User: The target is an ATP-binding protein from Brachybacterium.

Target sequence: MPPTLFLTVGLPGTGKTTAARRIEAEHGALRLTKDEWMKALYGSENPEQASDVIEGRLVGIALRALELGTSVVLDFGLWGKDERSSLRRAAADRGAEVVMLFCDVDPAEQRRRLGRRLAEEPHTTWPISEAELASWADIFQRPSEEEVDGSEPIPAPPTGFADWGAWRADRWPPAIR

Starting binder: MRIPQEEAEELAQEVFDIAQREGMTLHEAFKLVIEKLYEMGRASYNVIKKVQKLVQELFEANA

Modelled complex:
């Protein structure tokens, strides 16, 4: 049986890590939860510049695990479609299967809350609290049903990148500075 | 993925320019800038949060 790359996808507080722990236990998959690594290395400081490097280190571990025949869970959030597409490409190149675990929150409810507030407060209104800054839902590129079930062909990388490997190298730098 | 400070500042100013020009909220204009970053393959949580902080700073400076 080929190994599987499990991807948890979703906003904070949607049960991603609970799902990742379940997959680890049920499938014998190596679980790579970014927040645990960040907390262990940086405690309460959590420097933003380091998070991209840590993600890249964990991606490296994940891809090597697949090459060794071990299933793995990447538990980051994976809010960008390019991140997910690059990983689907990397897994396919290694003969691994991909299972996407989309931990969803009702998108219509999220959009209604944001849309109502913005319509009632004109363009000169900017949220002051962190809860009212551009919501995580606005940053998060929701996967389509076809992306989640794997029926969507893996798209080409964005213009300016020769292949998905080049994209991953840019997105996840090898070191801080 | 990183973005130079000067470019992030230009994107933050672009949010204000779009909002004024198109008559939309700053939030709506910021979403367009996020979409632009994704189309260029340059979007990440950290890049988007950096631009968001700069928009907040500009808003507070102009209040």

Reply: Every structure and binding outcome here comes from prediction rather than measurement.

User: What does mutating the binder's loop residue Thr25 to Arg do?

Reply: The starting design has no reliable pose, so Thr25's contacts are unknown. The mutation is predicted to impair binding, and the placement stays uncertain.

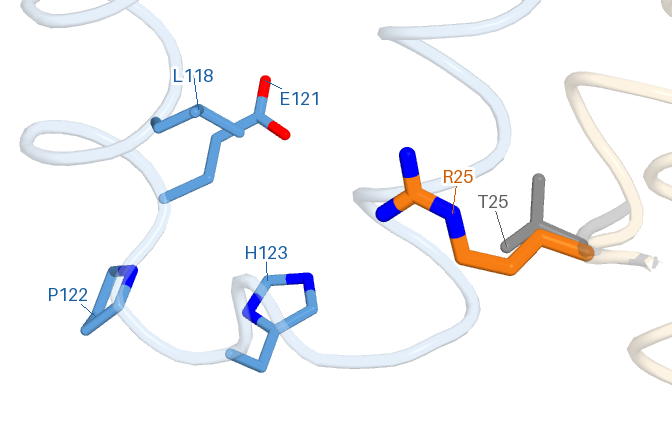
Thr25 to Arg, with the old side chain gray, the new one orange, and target residues, including Glu121 and His123, blue. Each close-up shows one of several predicted models, with close polar atoms joined by dashes; the description keeps to bonds found in a majority of the models.

User: And Lys31 to Gln, in helix 2?

Reply: Predicted affinity falls. Neither version docks convincingly, so contacts cannot explain why.

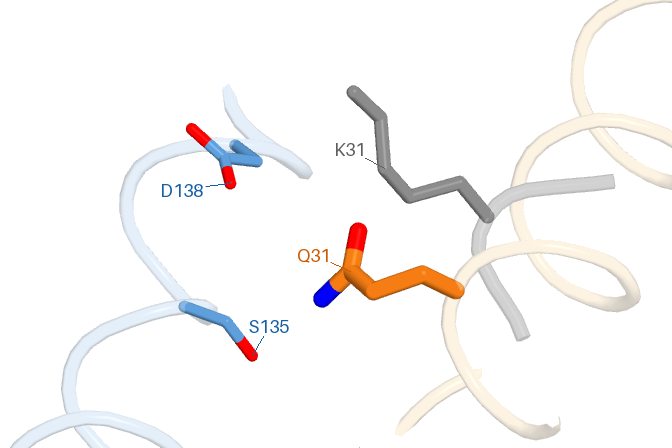
Lys31 to Gln, with target Ser135 and Asp138.

User: What about Ile48 to Trp, in helix 3?

Reply: This candidate is predicted to bind worse. Without a dependable pose, blaming the bulkier ring would be a guess.

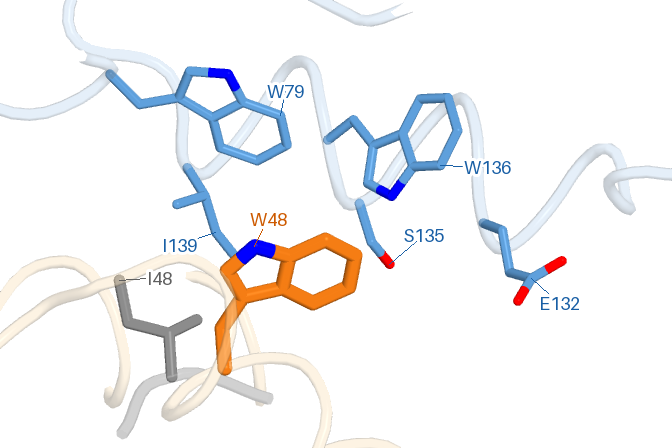
Ile48 to Trp, with target Trp79, Trp136 and Ile139.

User: Asn46 to Lys, in the same helix?

Reply: Predicted binding is reduced, and the added positive charge brings no settled pose.

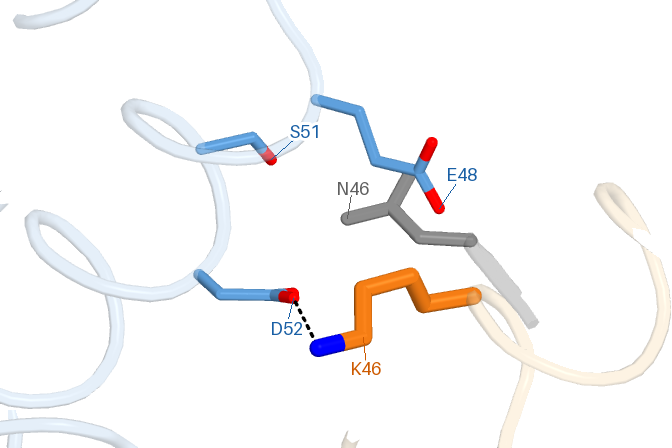
Asn46 to Lys, with target Glu48 and Asp52.

User: How about Met1 to Tyr, at the N-terminus?

Reply: That is predicted to weaken binding, again without trustworthy contacts. The starting sequence remains the working design.

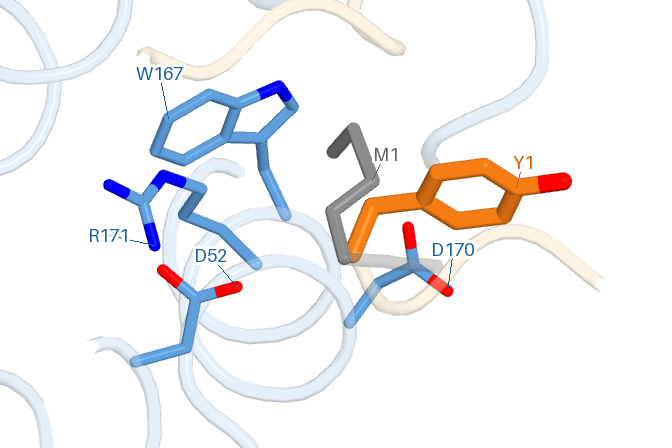
Met1 to Tyr, with target Asp52, Trp167 and Arg171.

User: Suppose His27 to Asp, in helix 2, comes with Val55 to Tyr, in helix 3.

Reply: The pair is predicted to improve binding and enters the working design. A credible pose emerges, but neither new residue touches the target consistently. The effect may be indirect, and neither mutation can be credited alone.

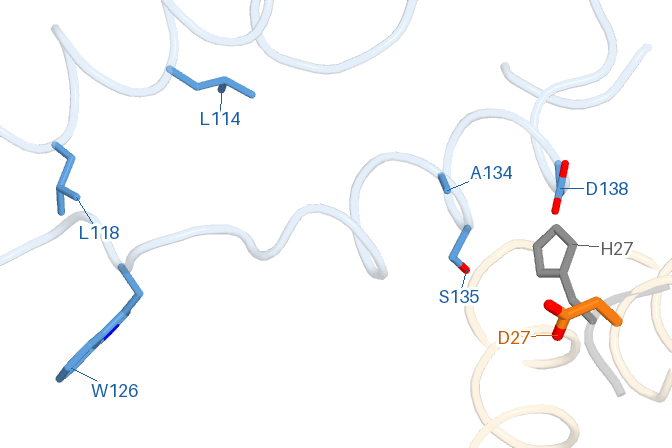
His27 to Asp, with target Trp126, Ser135 and Asp138.

User: Next, Tyr38 to Asn with Gly41 to Val?

Reply: Tyr38, in helix 2, lies against the target's Gly80 and Gln141 and hydrogen-bonds to its Ile139 backbone. Gly41, in a loop, makes a backbone hydrogen bond to target Trp167. Predicted affinity falls sharply, and the pose becomes unreliable. Asparagine may be too short to replace the ring, or valine may strain the loop; the effects cannot be separated.

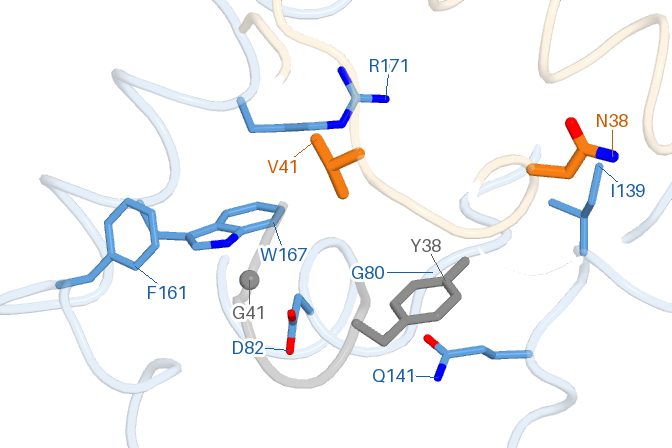
Tyr38 to Asn and Gly41 to Val, overlaid on the earlier pose, with target Gly80, Gln141 and Trp167.

User: What happens with Arg2 to Ile?

Reply: Arg2, in the N-terminal loop, rests on the target's Pro173 and hydrogen-bonds to the backbone of its Ala175 and Ile176. Predicted binding is improved, so the mutation is kept. Ile2 makes no lasting contact, leaving the gain unexplained.

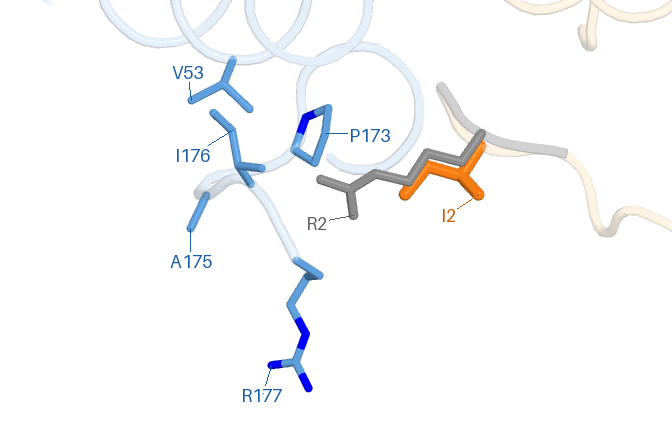
Arg2 to Ile, with target Pro173, Ala175 and Ile176.

User: And Ala43 to Gly, in the loop before helix 3?

Reply: Ala43 has no regular contact with the target. The mutation is predicted to strengthen binding greatly and joins the working design. Gly43 makes no steady contact either, but the binder's Ile34 now packs against target Asp138. Glycine allows backbone angles that alanine disfavors, which may help the helices seat themselves.

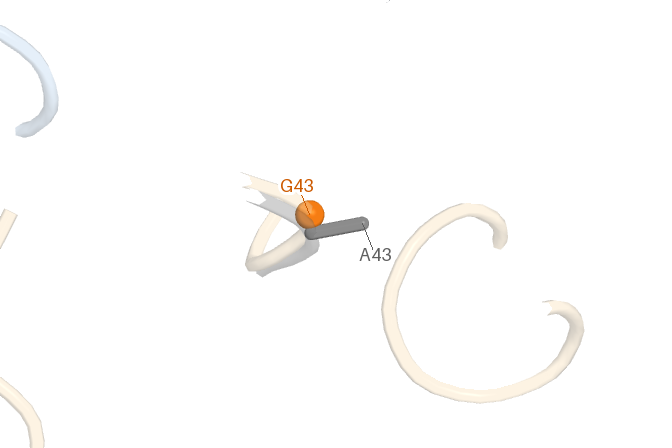
Ala43 to Gly, with no target residue near enough to draw.

User: What about Met1 to Ser with Gly41 to His?

Reply: Met1 nestles against the target's Trp167, Asp170 and Arg171, and its backbone hydrogen-bonds to Asp52 and Arg171 there. Gly41 still bonds to target Trp167. This candidate is predicted to bind far worse and loses its defined pose. Serine lacks methionine's long nonpolar surface, and histidine may crowd the loop; either could be responsible.

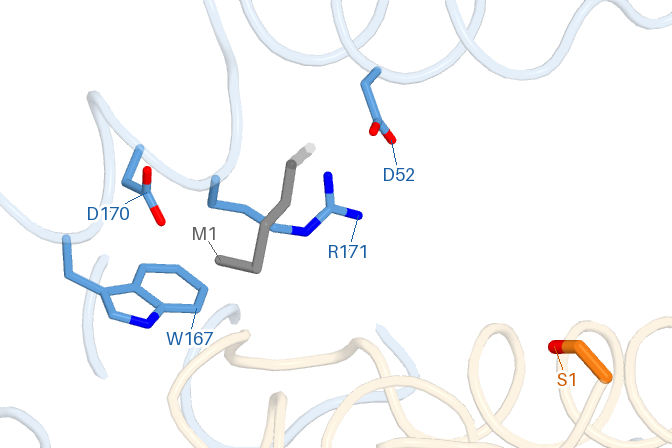
Met1 to Ser, overlaid on the earlier pose, with target Trp167, Asp170 and Arg171.

User: Glu6 to Lys in helix 1, together with Glu35 to Lys in helix 2?

Reply: Neither glutamate touches the target consistently. Predicted binding is greatly reduced. The lysines make no persistent contacts either, so the interface offers no explanation, though two charge reversals might disturb the binder's own helices.

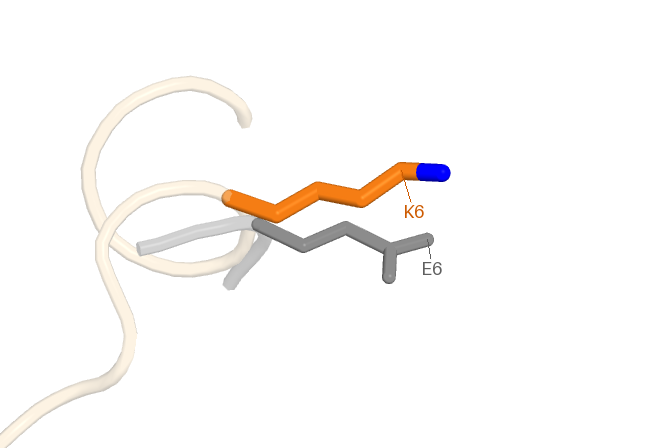
Glu6 to Lys, with no target residue within drawing range.

User: How does Phe30 to Lys fare?

Reply: Phe30, in helix 2, has no stable target contact. Predicted affinity rises, and the working design takes the mutation. Lys30 also stays off the target, but the binder's Ile34 gains packing on target Ile139, and its Lys49 hydrogen-bonds to target Ser135. Binder Lys31 loses its salt bridge to target Asp138. A small repositioning may make that trade worthwhile.

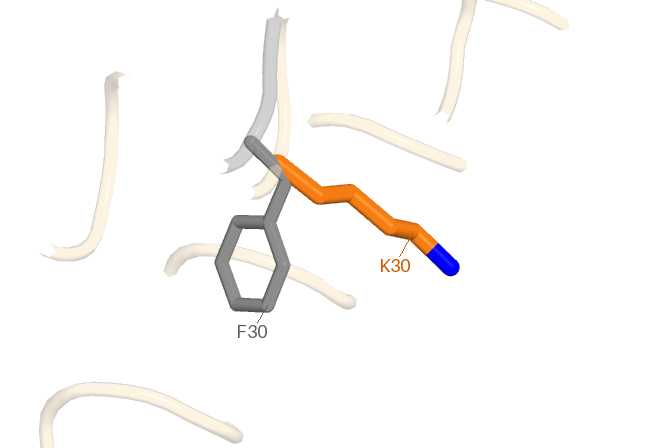
Phe30 to Lys, with no target residue close enough to show.

User: What of Tyr38 to Arg with Ile48 to Val?

Reply: Tyr38 holds its contacts with the target's Gly80, Gln141 and Ile139, while Ile48 leans on that same Ile139. The pair is predicted to impair binding severely. Arg38 hydrogen-bonds to the target backbone at Asp138 and Ile139 and packs on Gln141, but misses Gly80. Val48 still reaches target Ile139, with one carbon fewer. Poorer packing at either position could be the cause.

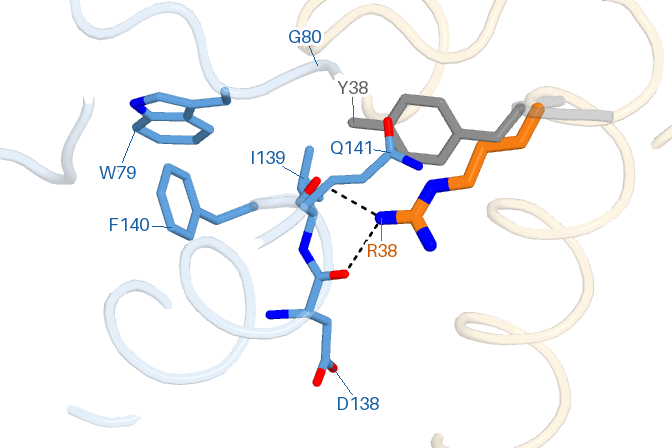
Tyr38 to Arg, with target Gly80, Asp138, Ile139 and Gln141.

User: And changing Ile2 back to Arg?

Reply: Ile2 now just grazes the target's Arg177. Predicted binding is essentially unchanged, so isoleucine stays. Arg2 only brushes the target's Gln49, Asp170 and Pro173. Isoleucine's earlier advantage apparently depended on the surrounding design.

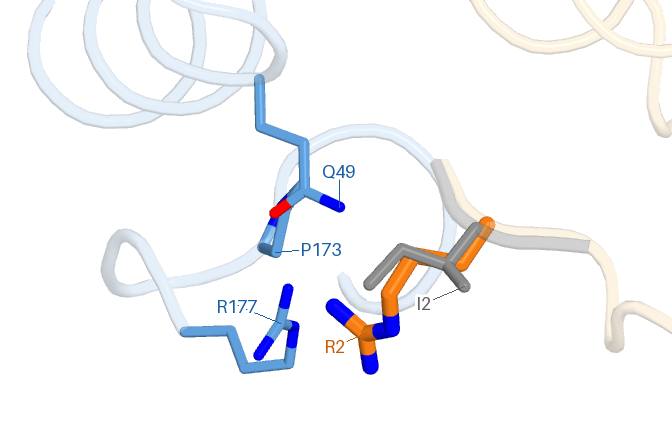
Ile2 to Arg, with target Gln49, Pro173 and Arg177.

User: What does Tyr38 to Arg do alone?

Reply: It replaces the ring lying on the target's Gly80 and Gln141, and is predicted to weaken binding. Arg38 keeps the Gln141 packing and the hydrogen bond to the target's Ile139 backbone, but loses Gly80. Binder Asp27 also comes near the like-charged target Asp138. A flat ring probably covers this patch better than a flexible chain. The loss is smaller than with Val48 included, suggesting that shortening Ile48 also costs something.

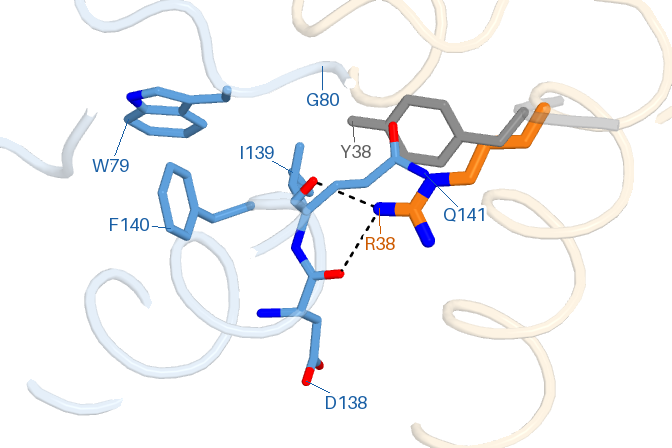
Tyr38 to Arg, with target Gly80, Ile139 and Gln141.

User: And Gln52 to Leu, in helix 3?

Reply: Gln52 only skims the target's Ser135. Predicted affinity holds about level, and the mutation is not kept. Leu52 is equally peripheral. Binder Lys49 trades its hydrogen bond to target Ser135 for a salt bridge with target Glu48. Binder Tyr45 gains a hydrogen bond to target Trp136, and Met1 a backbone one to target Asp170. These extra contacts bring no evident net benefit.

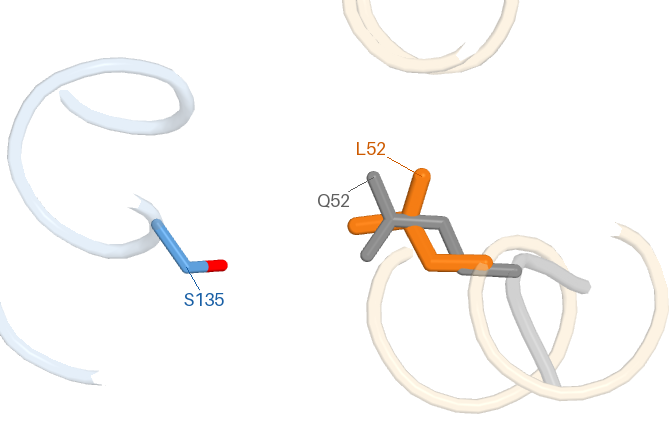
Gln52 to Leu, with target Ser135.

User: Which design is best overall?

Reply: It carries Arg2 to Ile, His27 to Asp, Phe30 to Lys, Ala43 to Gly and Val55 to Tyr. It is predicted to bind far better than the start, with a well-defined interface, although none of these residues grips the target directly.

Final binder: MIIPQEEAEELAQEVFDIAQREGMTLDEAKKLVIEKLYEMGRGSYNVIKKVQKLYQELFEANA

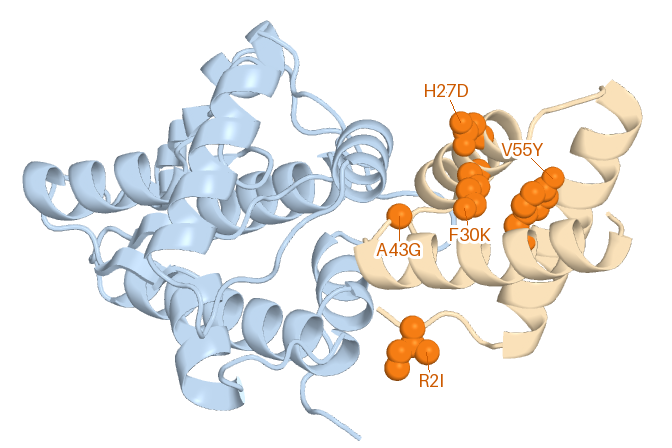
The final complex, with the target pale blue, the binder pale orange and the mutated side chains as orange spheres.

User: What does this target want from a binder?

Reply: The predictions favor nonpolar cover for the target's Ile139, supplied by the binder's Ile34, Tyr45 and Ile48, with Tyr45 also on target Trp79. At binder position 38 they favor tyrosine, whose ring spans the target's Gly80 and Gln141 while it hydrogen-bonds to the Ile139 backbone.

A second patch, the target's Trp167, Asp170 and Arg171, takes the binder's long nonpolar Met1, the Gly41 backbone, Ser44, and a salt bridge from Arg42. Elsewhere, binder Asn46 hydrogen-bonds to the target's Glu48 and Asp52, Lys49 bonds to its Ser135, and Lys31 packs on its Asp138. Several of these roles rest on the modelled pose alone. Away from the contacts, glycine at 43 and lysine at 30 are favored.

The predictions argue against arginine at 38 and against reversing Glu6 and Glu35 together. Shrinking Met1 or Ile48 and replacing Gly41 also look risky, though those mutations appear only in pairs.